The starting design is a 121-residue nanobody directed at a DUF4357 domain-containing protein from Eubacteriales. None of the binders here has been made or tested, so every structure and binding effect is a prediction.

Target sequence: MDFYMKSAKNNYLARLTYTEGQFVLKKGSTVSQNVSNHFKSYKTVIKRREEAGIKDDELTLKKDIVFNSSSVAGEFVCGSSCNGPSSWKTESGITLKEWMQSL

Starting design: QVQLQESGGGLVQAGGSLRLSCAASGRTSSIFAMGWFRQAPGKEREFVAAIVLITGSANYADSVKGRFTISRDNAKNTVYLQMNSLKPEDTAVYYCAALLRGSTTSRFGYWGQGTQVTVSS

Structure prediction before any mutation:
């Protein structure tokens, strides 16, 4: 099941796959250039981006990354606080929250 | 097995309105969301609008926001697309589609045969 976060303003497009309770941020996803230092997970996002090879001139994921939470995946992508269940959406705009409630 | 039947298409002048209907039959309790897609000649099929049946939450393509409204009547297993301020660019075959509960894909898996909408200048 594929979900997306997009921002033309902040120049990112990311794809998240949900399978069996895990969230996989897919290779080829792009992330925001800037990371706010005003949210709880700031240091963790910076560290995980560095481990993934994300840097000022390379904002594209080279491999899949597994997250236990859609909000943490969203924070990794947008570089700020994120409500994952409402932010991740299908191509038809159906939120992750709405889809999960249908299961 | 879900079957979808569209109706309400036709010819209308620019600036006019049409209302499309899509009646679902068969295993309708399995339907999570219904939507409308359209395809103009020589173009790829594109998303128009979708509605989550239990909540009524609606989503629209940017090209139709403010002009089109999707709604549902769950008692009749029917969704509607009210199309206002129609433009020649809205000319297409409009397809009703359904997404089932528990699907492993976000792609709509059940489709009607389509209804032609033609908007003349």
């Amino acid at each position: 099941m594929d979900f997306y976060m997009k921002s033309a303003k902040n120049n990112y497009l990311a794809r998240l796959t949900y399978t069996e309770g895990q969230f996989v941020l897919k290779k080829g996803s792009t992330v925001s250039q800037n990371v706010s230092n005003h949210f709880k997970s700031y240091k963790t996002v910076i560290k995980r981006r560095e481990e993934a090879g994300i840097k000022d001139d390379e904002l594209t994921l080279k491999k899949d990354i597994v997250f236990n939470s859609s909000s943490v995946a969203g924070e990794f992508v947008c570089g700020s606080s994120c409500n994952g269940p409402s932010s991740w959406k299908t191509e038809s705009g159906i939120t992750l929250k709405e889809w999960m409630q249908s299961l | 097995q879900v079957q979808l039947q569209e109706s309400g298409g036709g010819l209308v002048q620019a600036g006019g309105s049409l209302r499309l209907s899509c009646a679902a039959s068969g295993r309708t309790s399995s339907i999570f969301a219904m939507g409308w897609f359209r395809q103009a000649p020589g173009k790829e099929r594109e998303f128009v609008a979708a509605i989550v049946l239990i909540t009524g939450s609606a989503n629209y393509a940017d090209s139709v926001k403010g002009r089109f409204t999707i709604s549902r009547d769950n008692a009749k297993n029917t969704v509607y697309l009210q199309m206002n301020s129609l433009k020649p660019e809205d000319t297409a075959v409009y397809y009703c589609a359904a997404l089932l509960r528990g699907s492993t894909t976000s792609r709509f898996g059940y489709w009607g045969q389509g209804t032609q909408v033609t908007v003349s200048s």

Residues are numbered sequentially along each chain, with no antibody numbering scheme. The nanobody sits on the target's Thr90 to Ile94 loop, the helix that follows, and the nearby Met1. Phe32 of CDR1 rests against target Ile94, Glu98, Trp99 and Ser102. In CDR2, Val52 meets target Ile94, Ser57 hydrogen-bonds to target Glu98, and Asn59 to the backbone of target Gly93. In CDR3, Thr104 pairs its backbone with that of target Met1, while Ser106 lies against target Met1 and Thr90. Phe108 of CDR3 and Phe47 of the framework both lean on target Ser92.

## Variant 1: Ser106 to histidine

Q: Weaker or stronger: the binder with histidine in place of Ser106?

A: Weaker, by prediction. This CDR3 serine fits against target Met1 and Thr90, and with histidine the binder can no longer be placed reliably. The ring may be too bulky for the space, though there are no dependable new contacts to confirm that. Serine stays.

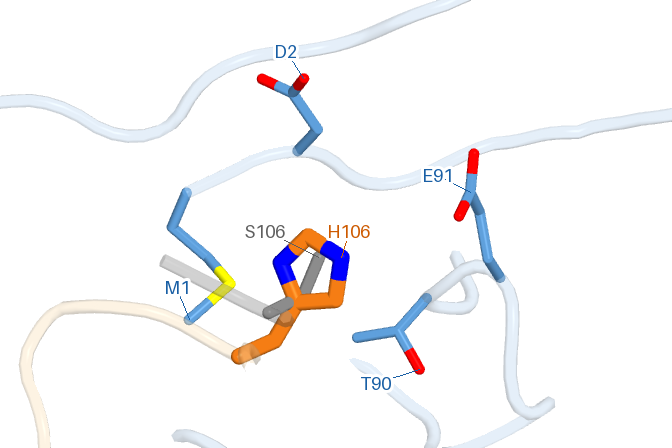
Histidine (orange) in place of binder Ser106 (gray), with target Met1, Asp2, Thr90 and Glu91 in blue. Dashes in these pictures mark polar contacts in a single prediction; the text follows the consensus of the predictions, so the two can differ.

## Variant 2: Phe32 to glutamate

Q: Is the variant with glutamate in place of Phe32 a stronger binder?

A: No, it is predicted to be weaker. The phenyl ring covers target Ile94, Glu98, Trp99 and Ser102, whereas the glutamate variant finds no convincing bound arrangement. Removing a nonpolar surface and putting a negative charge near target Glu98 could both contribute. The mutation is dropped.

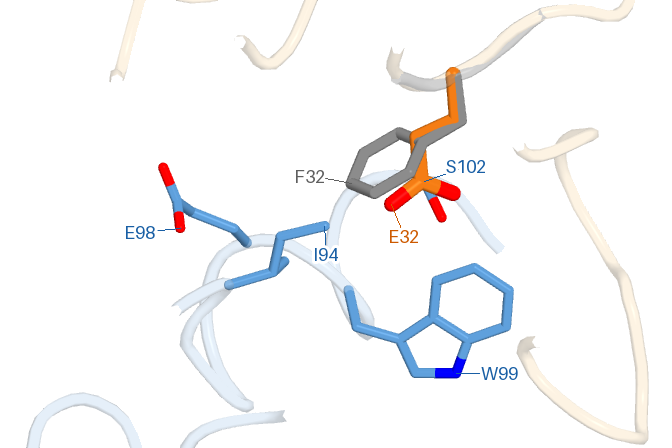
Glutamate in place of binder Phe32, laid onto the earlier design's pose, with target Ile94, Glu98, Trp99 and Ser102.

## Variant 3: Thr55 to serine

Q: In brief, what does serine in place of Thr55 mean for binding?

A: Essentially unaltered binding is expected. Either residue at this CDR2 position only grazes target Glu98, so threonine's extra methyl group seems to contribute little. The starting design remains the best design so far.

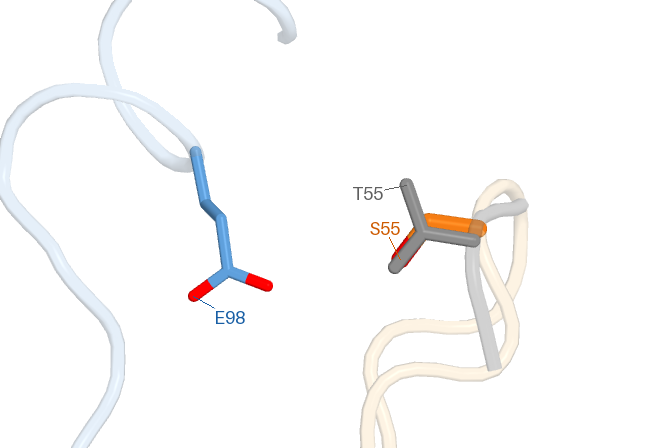
Serine in place of binder Thr55, with target Glu98.

## Variant 4: Thr104 to glutamate

Q: Is the version with glutamate in place of Thr104 a better binder than the best design so far?

A: No, they are predicted to be on par. The hydrogen bond to target Met1 survives, as makes sense for a bond between backbones that needs no particular side chain. Binder Phe108 loses its contact with target Ser92 at no evident cost. Threonine is retained.

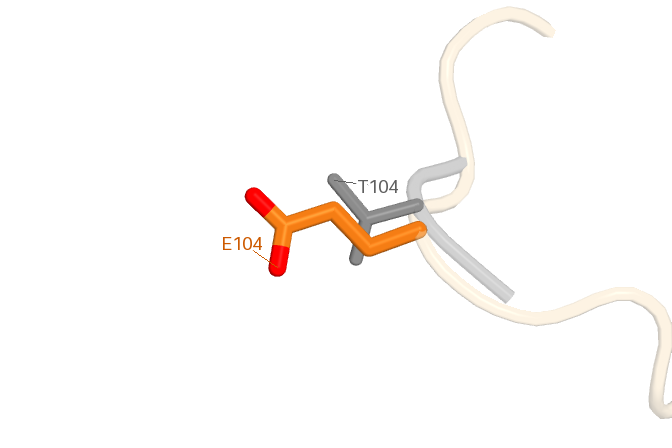
Glutamate in place of binder Thr104, with no target residue near enough to draw.

## Variant 5: Gly102 to arginine

Q: How would you characterise the impact of arginine in place of Gly102 on the bound state?

A: The modelled bound state is about as stable as before. Glycine brushes target Trp99 and Leu103, and arginine adds only a faint touch on target Ser102. The long side chain apparently finds room but no firm partner, and it is not adopted.

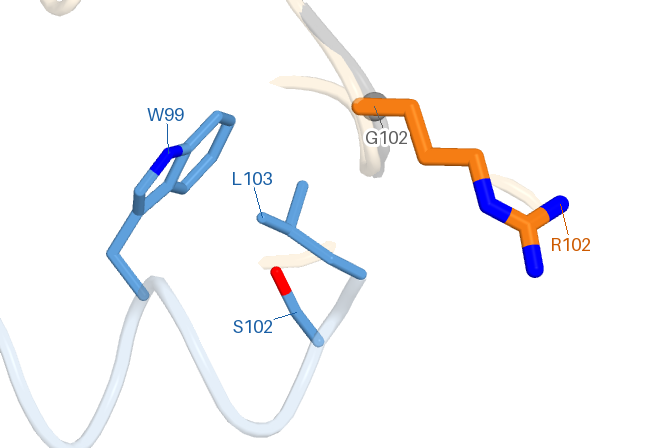
Arginine in place of binder Gly102, with target Trp99, Ser102 and Leu103.

## Variant 6: Phe32 to tyrosine

Q: What consequence does tyrosine in place of Phe32 have for binding?

A: Predicted binding becomes weaker. Tyrosine adds just a hydroxyl to the ring that lies on target Ile94, Glu98, Trp99 and Ser102, yet the binder's placement becomes uncertain. The site may lack either the room or a hydrogen-bond partner for that group. Phenylalanine stays.

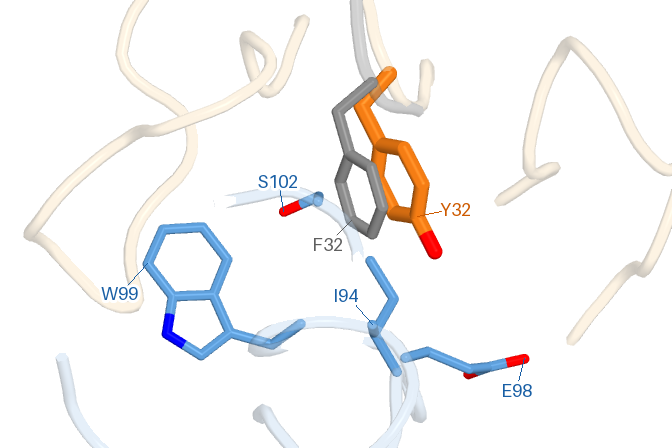
Tyrosine in place of binder Phe32, with target Ile94, Glu98, Trp99 and Ser102.

## Variant 7: Ser57 to threonine

Q: Weaker or stronger: the binder with threonine in place of Ser57?

A: Weaker, as computed. Serine hydrogen-bonds to target Glu98, and although threonine also has a hydroxyl, it gives no trustworthy complex. Its branching methyl group might crowd the site or turn the hydroxyl away. The mutation is set aside.

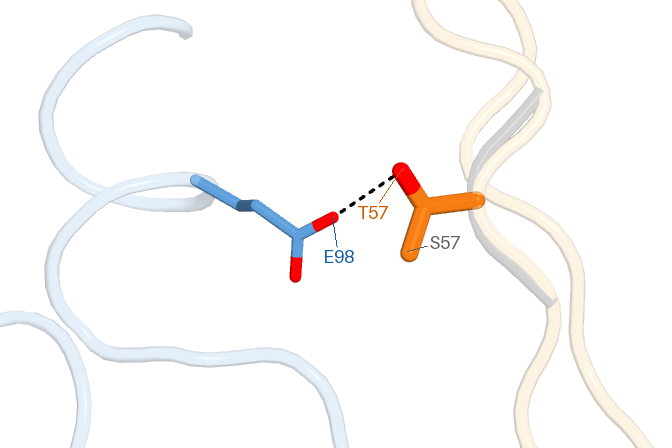
Threonine in place of binder Ser57, with target Glu98.

## Variant 8: Leu100 to isoleucine

Q: Is the variant with isoleucine in place of Leu100 a stronger binder?

A: No, it is expected to bind about as well. Both isomers merely skim target Trp99. The binder's neighbouring Leu99 now settles against that tryptophan, but this brings no clear benefit, so Leu100 is kept.

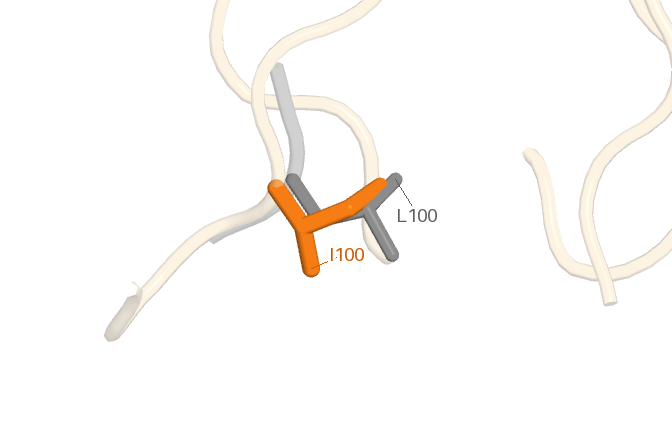
Isoleucine in place of binder Leu100, with no target residue close enough to show.

## Variant 9: Ala33 to tryptophan

Q: How would you summarise the binding consequence of tryptophan in place of Ala33?

A: Reduced binding is predicted. This CDR1 alanine makes only glancing contact with target Ile94, and the tryptophan variant has no well-defined position on the target. A light contact need not mean spare room, and the large indole probably disturbs the target loop or the binder's own packing. Alanine stays.

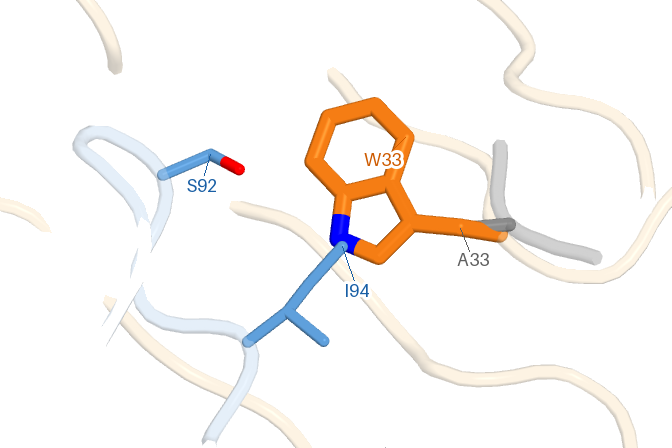
Tryptophan in place of binder Ala33, with target Ser92 and Ile94.

## Variant 10: Ser57 to aspartate

Q: Does aspartate in place of Ser57 make a better binder than the best design so far?

A: No, it is computed to be a poorer one. Serine can donate a hydrogen bond to target Glu98, while a charged aspartate cannot and would tend to repel it. That reason is an inference, since the variant cannot be docked with confidence. Neutral threonine also fared worse, so shape probably matters too. Serine is retained.

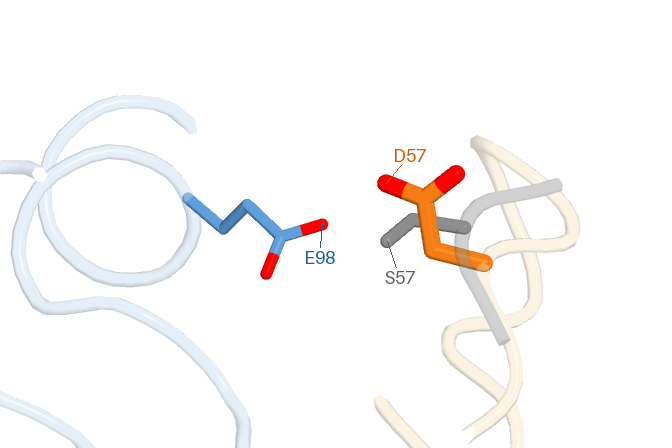
Aspartate in place of binder Ser57, with target Glu98.

## Variant 11: Leu100 to phenylalanine

Q: How does phenylalanine in place of Leu100 affect the bound state?

A: Its predicted stability is largely unaltered. Like leucine and isoleucine, phenylalanine hardly reaches target Trp99, which suggests that this side chain lies outside the main interface. The starting design is still the best design so far.

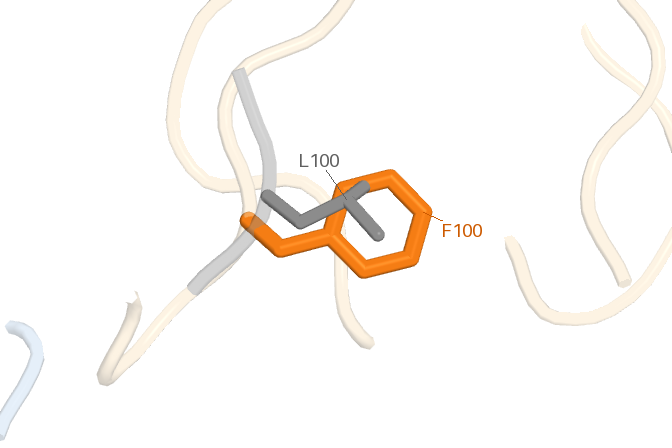
Phenylalanine in place of binder Leu100, with no target residue near enough to draw.

## Variant 12: Arg107 to glutamate

Q: What consequence does glutamate in place of Arg107 have for binding?

A: Predicted binding becomes much stronger. Arginine has no lasting contact with the target. Glutamate lies against target Thr90 and hydrogen-bonds to target Thr90 and Ser92, as well as to the backbone of target Glu91 and Ser92. A loop offering hydroxyls and backbone NH groups suits a carboxylate, and these bonds appear to outweigh the nearby negative charge of target Glu91.

Other CDR3 contacts form too. Binder Gly102 gains a backbone-to-backbone hydrogen bond with target Ser102, the backbone of binder Ser103 bonds to target Trp99, and binder Thr104 rests on that tryptophan. Meanwhile binder Phe32 lets go of target Ile94 and Trp99, and binder Ser106 of target Thr90. This variant becomes the best design so far.

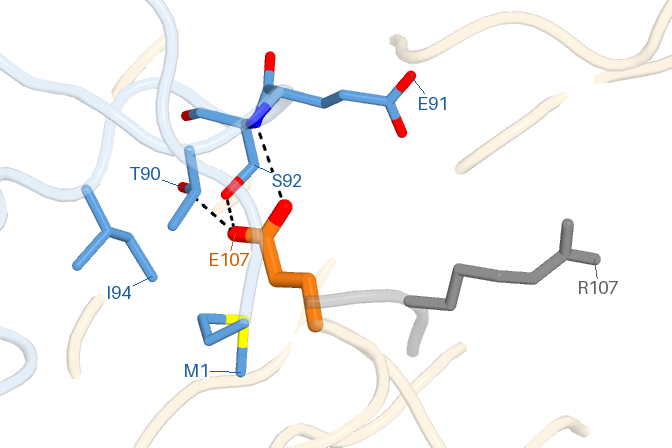
Glutamate in place of binder Arg107, with target Met1, Thr90, Glu91, Ser92 and Ile94.

## Variant 13: Val52 to isoleucine

Q: Weaker or stronger: the best design so far with isoleucine in place of Val52?

A: Stronger, by prediction. Valine meets target Ile94, and isoleucine keeps that contact while also reaching target Glu98. The extra carbon plausibly fills a small gap without giving up the branched, nonpolar shape. Ile52 is carried forward alongside Glu107.

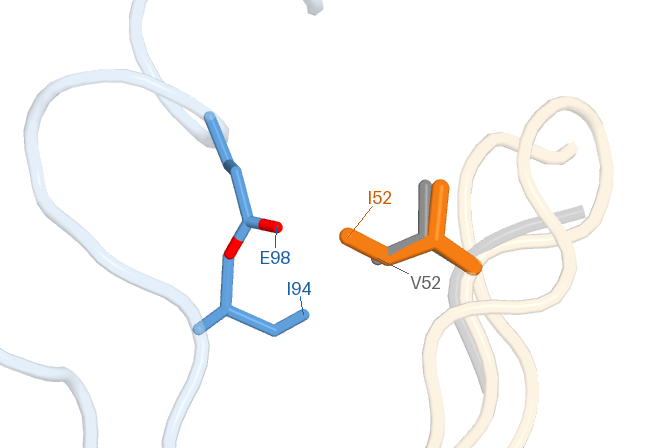
Isoleucine in place of binder Val52, with target Ile94 and Glu98.

## Variant 14: Gly102 to aspartate

Q: Is the variant with aspartate in place of Gly102 a stronger binder?

A: No, it is predicted to be far weaker. Glycine now shares a backbone hydrogen bond with target Ser102, and with aspartate no reliable binding mode emerges. The loop may need glycine's flexibility, or a negative charge may be unwelcome at the C-terminal end of the target's helix. Arginine was tolerated here, but before this bond had formed, so either explanation remains possible. Glycine stays.

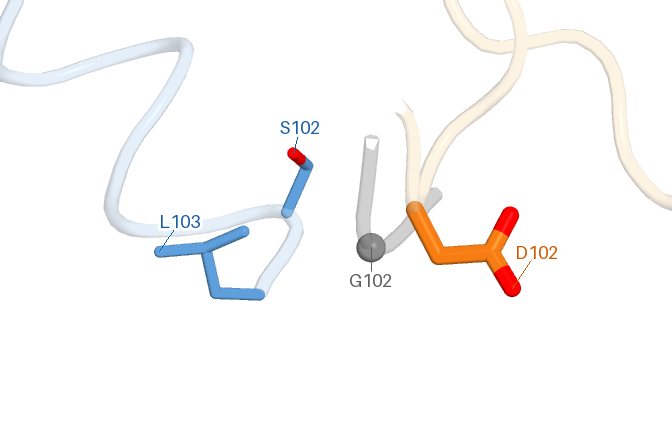
Aspartate in place of binder Gly102, with target Ser102 and Leu103.

## Variant 15: Arg101 to asparagine

Q: In brief, what does asparagine in place of Arg101 mean for binding?

A: Computed binding is about the same. Arginine hydrogen-bonds to the backbone of target Gln101 and lies against target Ser102, whereas asparagine only brushes that serine. The lost contacts seem to be worth little, perhaps because water can readily replace them. The mutation is not taken up.

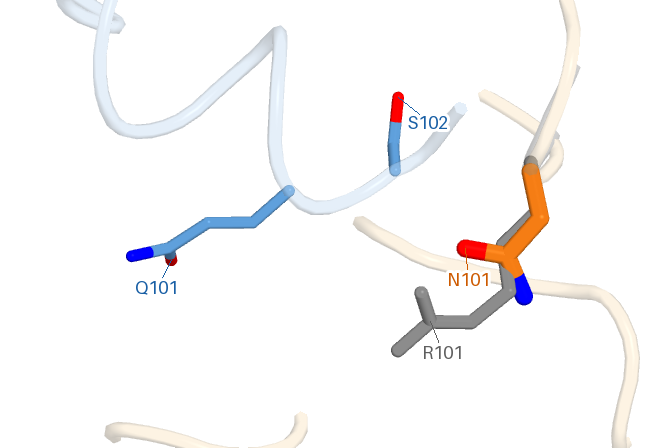
Asparagine in place of binder Arg101, with target Gln101 and Ser102.

## Variant 16: Phe32 to valine

Q: Is the version with valine in place of Phe32 a better binder than the best design so far?

A: No, it is expected to be a much poorer one. Phenylalanine spans target Glu98 and Ser102, but the shorter valine reaches only the serine. Binder Ile52 also loses its contact with target Glu98, and binder Asn59 and Arg101 lose their hydrogen bonds to the backbones of target Gly93 and Gln101, respectively. The ring appears to help seat the surrounding interface, and it is kept.

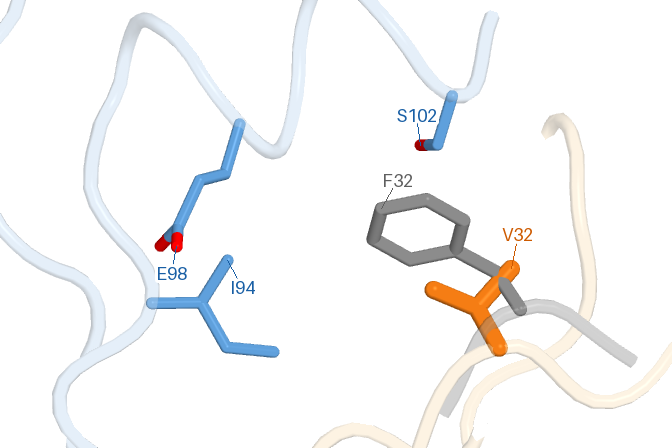
Valine in place of binder Phe32, with target Ile94, Glu98 and Ser102.

## Variant 17: Phe108 to tyrosine

Q: How would you characterise the impact of tyrosine in place of Phe108 on the bound state?

A: Its modelled stability is essentially unchanged. Tyrosine keeps the contact with target Ser92 and adds a hydrogen bond to it, while binder Arg101 loses its bond to the backbone of target Gln101. The new bond may do little more than repay the cost of taking a hydroxyl out of water. Phenylalanine stays.

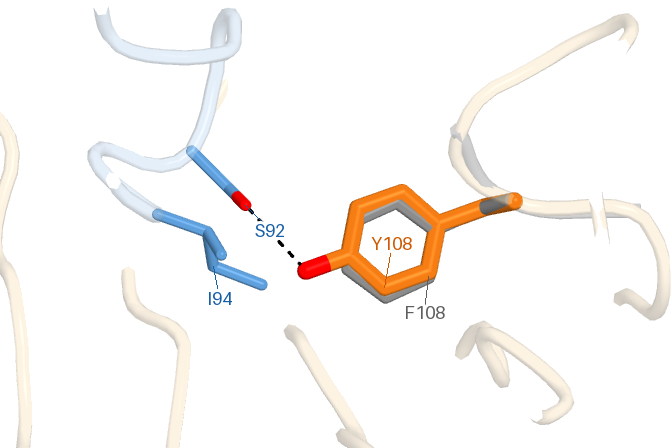
Tyrosine in place of binder Phe108, with target Ser92 and Ile94.

## The final design

The best design overall is variant 13, with glutamate in place of Arg107 and isoleucine in place of Val52. It is predicted to bind far better than the starting design, although confidence in its modelled interface is only moderate.

Final design: QVQLQESGGGLVQAGGSLRLSCAASGRTSSIFAMGWFRQAPGKEREFVAAIILITGSANYADSVKGRFTISRDNAKNTVYLQMNSLKPEDTAVYYCAALLRGSTTSEFGYWGQGTQVTVSS

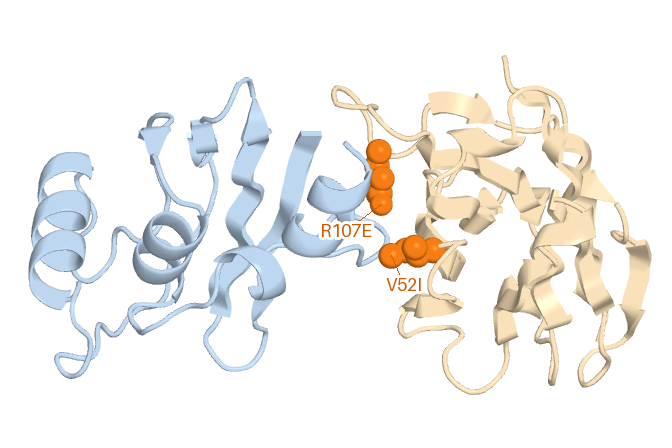
The whole final complex, with the target pale blue, the binder pale orange and the changed side chains, Ile52 and Glu107, as orange spheres.

## What this target wants from a binder

The predictions favour glutamate at binder position 107, where it can accept hydrogen bonds from target Thr90 to Ser92 despite the acidic residue between them. They favour phenylalanine at binder position 32, against the target's helix, and isoleucine at 52, bridging target Ile94 and Glu98. Around these, binder Phe47 and Phe108 rest on target Ser92, binder Asn59 bonds to the target loop's backbone, and the backbone of binder residues 102 to 104 engages target Ser102, Trp99 and Met1.

They disfavour glutamate, tyrosine or valine at binder position 32, and aspartate at 102. Judging from variants of the starting design, they also favour keeping binder Ala33, Ser57 and Ser106 small and uncharged. The substitutions tried at binder positions 55, 100, 101, 104 and 108 make little predicted difference, so these look like places that tolerate some change without obviously rewarding it.